Scientist: The target is a LAGLIDADG homing endonuclease domain-containing protein from Alicyclobacillus: MNPDEPVFEILALVWEAKRRLPKVSDYRRIARKRQTESPDHVIQRYGTWSRVLEDFFQAYFTLHGYPTIPDYLFGALFSRAKVVRDKRGRWYLRFVSDDTTQIEILRSFMRRSAATLVNRGKPSLYLRCYDVDLICAYEHACKTEPVFRPTVDFVRGYIDTHSHFRKDPSGRDRLTLTGPLVPECHDFLVALGARNTRVSRVKDSYRMNVHAGSLRRIREALYPPGCVCNPEIRARIFTV

The starting design is a 78-residue minibinder: SFLEEFERQIEAAIAYLEDLQRALAAGELILEVLGEDGDDIIDDPEAKRKFKRQFEELLAKKIAELEELLAEIRRKMQ

This is the structural model for those sequences.
């Protein structure tokens, strides 16, 4: 906590008591009681209330430690989720998918979320997570190198949101994985037993195929009984 | 083999999607149509009706795909 910024002391009290994004009205109530800087003056110094909150949480979590994001959830969200902050100080983590089962699995990690039906050229579900600690944990994890976590949970999460099943010309099933972390996932999957696979560059990203034989070798390690996963993907892997 | 676990999981996924179909048909779901360039909400009844039809088709297609997977799982259990 910055001891020279009384604004942050008040915001810490609100956050610790309510565990939600502090509102201008929360701050105003305490600032009046303590006869300290008005919210209008604070906003003038920082530009927006959202900017005040960004600087506060950066200071607060730097001092107290950043909350962590579970490996499965981070793998599933990476490069697919977006943090949205509006000028009025509303924050959410956004994930868009036409896979309703995947949406519900992601929601199981969240205390405050909403899913709405949206049309962005195709019908989709807009998942919005309002958990401030999760939003900050996600952003912090994205900025902490290396981003890739060499764990089964992370790779399973990444596969569940970055892959799809296709048939090759011979009619055999294969899993196609795409995205910025495919090279790291490839090395992890090879270490688990995948063979005859390679990473190719596709535009500004990467792709790999995992064929049925390799899926059979790695699936029990990736998708153990009782794991959090996309049940369609797991079932398809186990039926190749 | 995990086939019995997969059968239960796919059946549950189908049941969930069927409940979404019921809720959509009953008008119990909040529908938002966004502009192609961003998060602007389009408040147009015709756009909402078109979106509802498109989502009904998406759900039906997904259920059909899961039913095919379920049939494959059950065939392998025999």
């Amino acid at each position: 906590m910055n001891p020279d910024e009384p604004v942050f002391e008040i915001l810490a009290l609100v956050w610790e008591a309510k565990r939600r994004l502090p509102k201008v009205s929360d701050y105003r109530r305490i600032a009046r009681k303590r006869q300290t800087e008005s919210p209008d003056h604070v906003i003038q110094r920082y530009g927006t209330w959202s900017r005040v909150l960004e600087d506060f949480f950066q200071a607060y979590f730097t001092l107290h430690g950043y909350p962590t994001i579970p490996d499965y959830l981070f793998g599933a969200l990476f490069s697919r989720a977006k943090v949205v902050r509006d000028k009025r100080g509303r924050w959410y983590l956004r994930f868009v998918s036409d896979d309703t089962t995947q949406i519900e699995i992601l929601r199981s990690f969240m205390r405050r979320s909403a899913a709405t039906l949206v049309n962005r050229g195709k019908p989709s579900l807009y998942l919005r997570c309002y958990d401030v600690d999760l939003i900050c944990a996600y952003e912090h994890a994205c900025k902490t190198e290396p981003v890739f976590r060499p764990t089964v949970d992370f790779v399973r999460g990444y596969i569940d949101t970055h892959s799809h099943f296709r048939k090759d010309p011979s009619g055999r099933d294969r899993l196609t994985l795409t995205g910025p972390l495919v090279p790291e996932c490839h090395d992890f999957l090879v270490a688990l037993g995948a063979r005859n696979t390679r990473v190719s560059r596709v535009k500004d990203s990467y792709r790999m195929n995992v064929h049925a034989g390799s899926l059979r070798r790695i699936r029990e390690a990736l998708y153990p009984p009782g794991c959090v996963c996309n049940p369609e993907i797991r079932a398809r892997i186990f039926t190749v | 083999s995990f086939l019995e676990e997969f059968e239960r999981q796919i059946e549950a996924a189908i049941a969930y999607l069927e409940d979404l179909q019921r809720a959509l048909a009953a008008g119990e779901l909040i529908l938002e149509v966004l502009g192609e360039d961003g998060d602007d909400i389009i408040d147009d009844p015709e756009a909402k009706r078109k979106f509802k039809r498109q989502f009904e088709e998406l759900l039906a297609k997904k259920i059909a795909e899961l039913e095919e997977l379920l049939a494959e799982i059950r065939r392998k259990m025999q």

Where do they meet?

Colleague: The binder's two helices lie against a helical patch running from target P231 to T239, and also reach target T100 and E104. A binder strand and part of the second helix cover the target's strands around L117, N119 and P123. These structures and all changes in binding are computational predictions, not observations. Each mutant is compared with the reference, the best design so far.

Scientist: What does Y16->H do in the first helix?

Colleague: The model finds it about as likely to bind. Y16 rests against target E104 and hydrogen-bonds to it, whereas the shorter histidine makes no lasting contact. That interaction seems to contribute little. The starting design remains the reference.

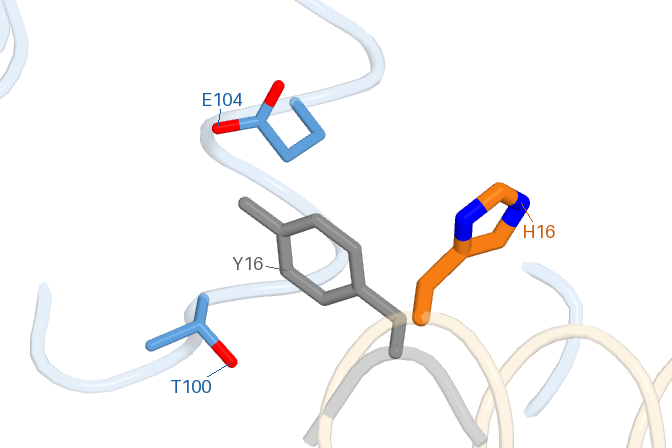
Y16->H is shown with the old side chain gray, the new one orange, and target T100 and E104 blue. Dashes in these pictures mark polar contacts in a single prediction; the text follows the consensus of the predictions, so the two can differ.

Scientist: And I73->Y, in the second helix?

Colleague: That mutant is less likely to bind, by the model. I73 only grazes target A235 and T239, and with tyrosine the binder cannot be placed reliably. Perhaps there is too little room for the ring.

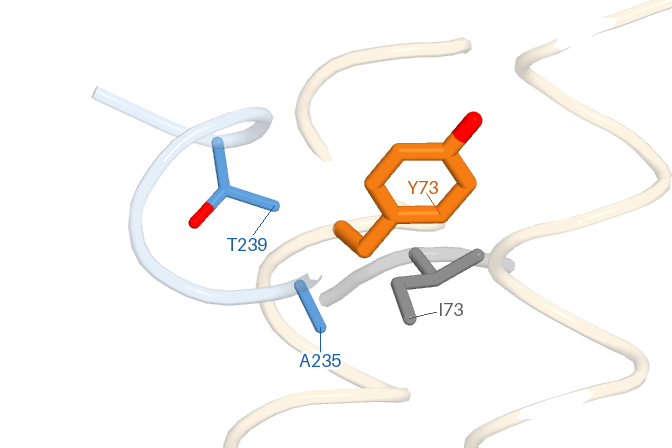
I73->Y is shown beside target A235 and T239.

Scientist: How about F6->H, in the first helix?

Colleague: The predicted chance of binding hardly moves, so F6 stays. Histidine lies against target R234, A235 and F238 just as phenylalanine does, suggesting that a smaller, more polar ring can cover the same surface.

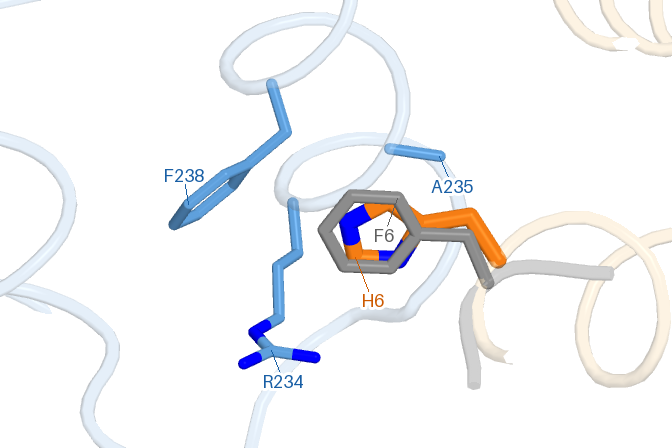
F6->H appears with target R234, A235 and F238.

Scientist: What comes of E5->L + Q9->H, in the same helix?

Colleague: Binding becomes less likely in the model. In the reference, E5 forms a salt bridge with target R234, and Q9 leans on target P231. The mutant has no dependable structure to compare, and neither swap can be blamed alone.

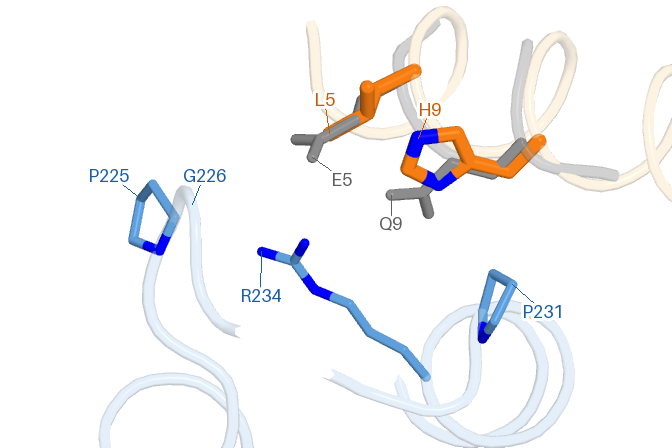
E5->L + Q9->H is shown near target P225, G226, P231 and R234.

Scientist: And E5->Q by itself?

Colleague: It is predicted to be about as likely to bind, and the reference stands. Glutamine keeps glutamate's length and stays polar, but loses the charge and only brushes target R234. The salt bridge therefore looks dispensable.

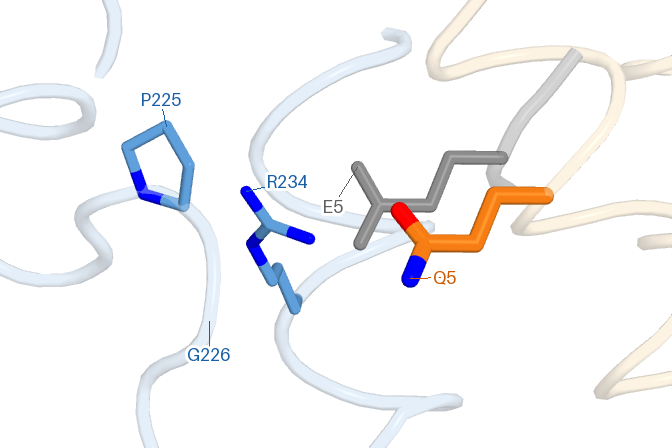
E5->Q appears beside target P225, G226 and R234.

Scientist: What happens with L69->A, in the second helix?

Colleague: The model makes it less likely to bind. L69 nestles against target E232 and R236, whose side chains offer nonpolar stems beneath their charged tips. With alanine the binder's placement is uncertain, plausibly because a methyl group cannot fill that space.

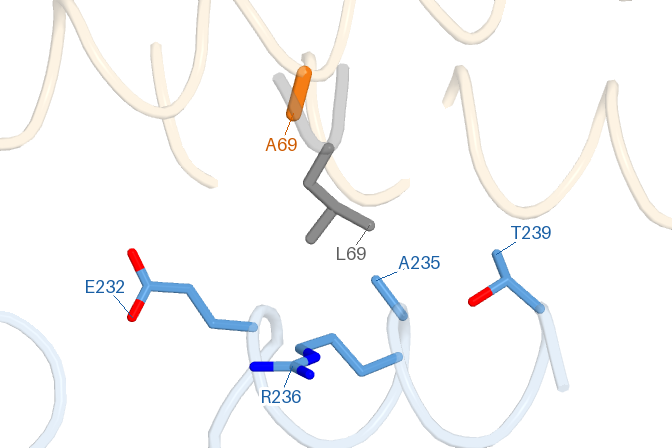
L69->A is shown with target E232, A235, R236 and T239.

Scientist: What about E5->W?

Colleague: That one is far less likely to bind, according to the model. Tryptophan cannot make the salt bridge to target R234, and no convincing complex emerges. Since glutamine is tolerated, bulk or hydrophobicity is a likelier cause than lost charge.

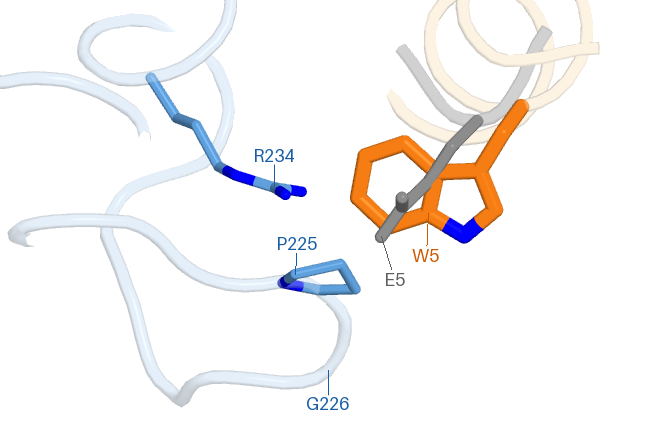
E5->W is laid onto the reference's pose near target P225, G226 and R234.

Scientist: And Q54->I + L69->Q, both in the second helix?

Colleague: The computed likelihood of binding falls sharply. Q54 touches target P123 and hydrogen-bonds to target N119, a bond isoleucine's side chain cannot make. The other swap makes the residue facing target E232 and R236 polar. Either could hurt, and there is no trustworthy arrangement to inspect.

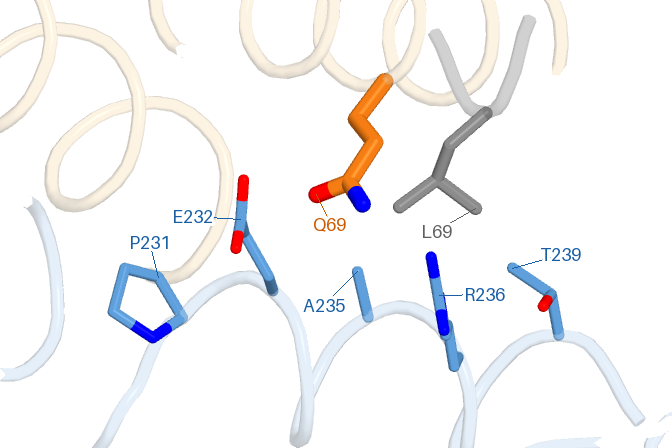
L69->Q is shown among target P231, E232, A235, R236 and T239.

Scientist: How does F2->Q fare, at the start of the first helix?

Colleague: It is more likely to bind, by the model, and becomes the reference. F2 contacts target P225 and F238, while Q2 keeps only F238, so the contacts do not explain the gain. A polar side chain may simply suit this helix end.

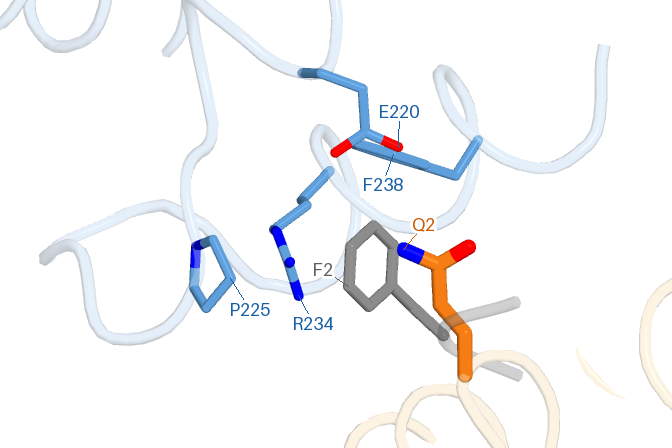
F2->Q appears with target E220, P225, R234 and F238.

Scientist: What about F6->Y + F51->Y, one in each helix?

Colleague: The pair is predicted to be less likely to bind and is dropped. Y6 keeps target R234 and F238 but loses A235; Y51 keeps target L117 and N119 but loses V118 and P123. The binder shifts, and its Q2, Q9 and L17 come away from target F238, P231 and T100, respectively. One or both added hydroxyls may fit poorly.

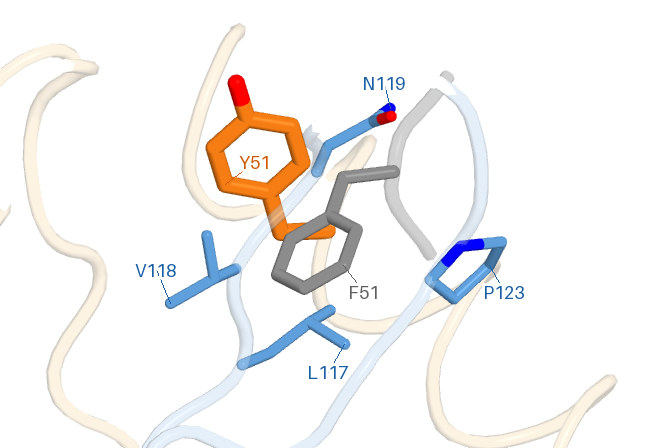
F51->Y is shown beside target L117, V118, N119 and P123.

Scientist: And F6->I?

Colleague: The model rates it far more likely to bind, so I6 joins Q2 in the reference. Like phenylalanine, isoleucine touches target R234, A235 and F238. Nearby, binder Q2 and E5 now reach target P225, and Q2 hydrogen-bonds to target R234, though binder D39 loses a salt bridge to target R94. A compact, branched hydrophobe may let the helix settle better than any of the rings do.

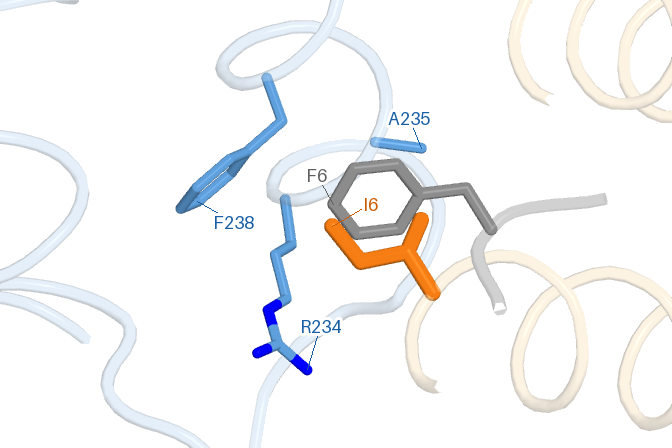
F6->I appears against target R234, A235 and F238.

Scientist: What does F51->A + L59->F do in the second helix?

Colleague: Binding is more likely in the prediction, and both swaps enter the reference. A51 keeps target N119 but gives up L117, V118 and P123. Where L59 only skims target T100, F59 presses against both T100 and L117. Binder I30 gains contact with target T116 and a backbone hydrogen bond to L117, and the backbone of binder G35 bonds to target R120. Relocating the ring may help the binder's strand region sit closer, but neither swap is tested alone.

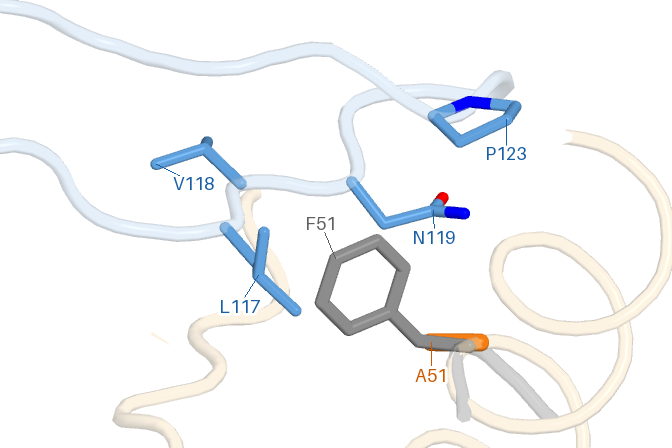
F51->A is shown with target L117, V118, N119 and P123.

Scientist: And Q9->E + F55->L, one in each helix?

Colleague: This mutant comes out less likely to bind in the model. E9 trades glutamine's contact with target P231 and hydrogen bond to R234 for a salt bridge to R234. F55 spans target L117, V118, P123 and S124, whereas L55 merely grazes target L125. Despite new contacts along the binder's strand, its I30 and E32 lose backbone bonds to target L117 and N119. Losing the broad ring is a plausible cause, though E9 may contribute.

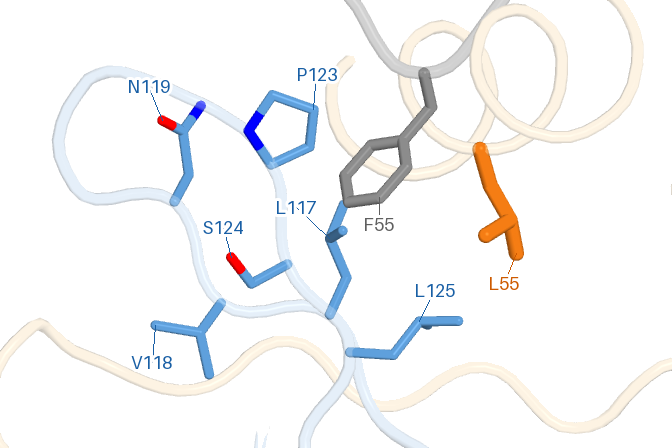
F55->L appears among target L117, V118, N119, P123, S124 and L125.

Scientist: How about I30->P, in the loop before the binder's strand?

Colleague: The modelled chance of binding is essentially unchanged, so I30 stays. Proline loses the contact with target T116 but keeps the backbone bond to target L117. Proline has no amide hydrogen, so that bond presumably uses its carbonyl.

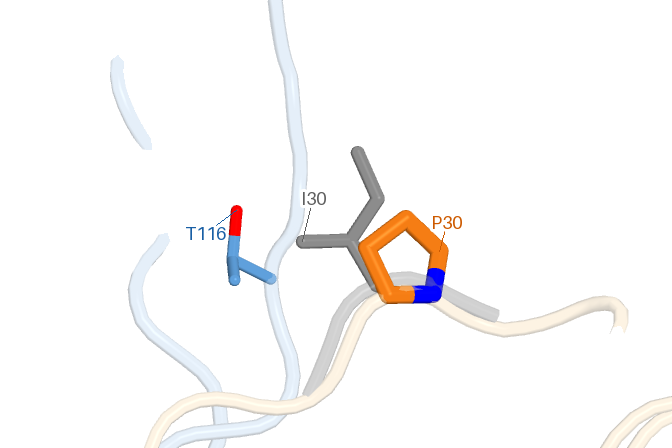
I30->P is shown next to target T116.

Scientist: And Q9->I + L66->H, in the first and second helices?

Colleague: By the model it is about equally likely to bind, and the reference holds. I9 still touches target P231 but loses the hydrogen bond to R234, while H66 meets target E232 as leucine does. Binder Q2 exchanges target P225 for a bond to the backbone of target Y223. Binder A13 and I73 gain target P231 and T239, and binder L17 loses target T100. These changes may cancel out.

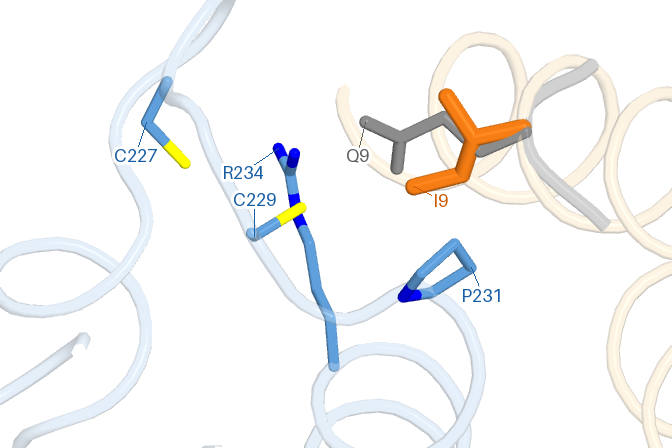
Q9->I appears with target C227, C229, P231 and R234.

Scientist: Which design is best overall?

Colleague: The one carrying F2->Q + F6->I + F51->A + L59->F, which has a confidently modelled interface and is predicted to be far more likely to bind than the start: SQLEEIERQIEAAIAYLEDLQRALAAGELILEVLGEDGDDIIDDPEAKRKAKRQFEELFAKKIAELEELLAEIRRKMQ

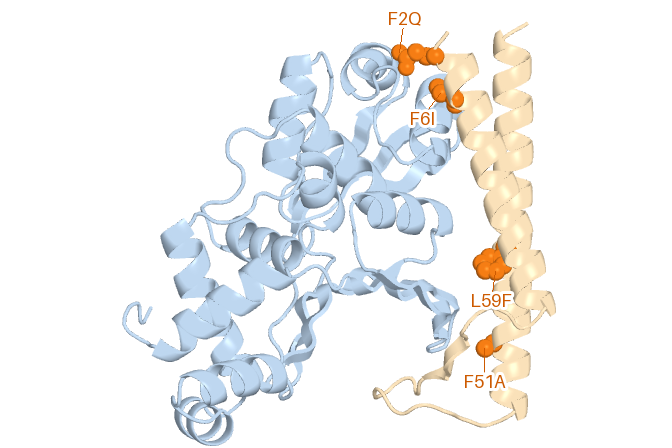
The whole complex is shown with the target pale blue, the binder pale orange, and side chains that differ from the start as orange spheres.

Scientist: So what does this target want from a binder?

Colleague: At the helical patch, the predictions favor a compact hydrophobe, isoleucine, at binder position 6 against target R234, A235 and F238. They also favor polar glutamine at 2, and leucine at 69 against target E232 and R236. Binder position 5 accepts glutamate or glutamine.

Along the target's strands, they favor backbone hydrogen bonds to L117 and N119, supported by the binder's Q54, aromatic F55 and F59, and small A51, although the evidence for those side chains comes from paired swaps. Binder positions 16 and 30 look more forgiving.

They disfavor large rings at binder positions 5 and 73, trimming 69 to alanine, and tyrosines at 6 and 51 together. Overall, they seem to reward side chains that fit and backbones that pair more than any single salt bridge.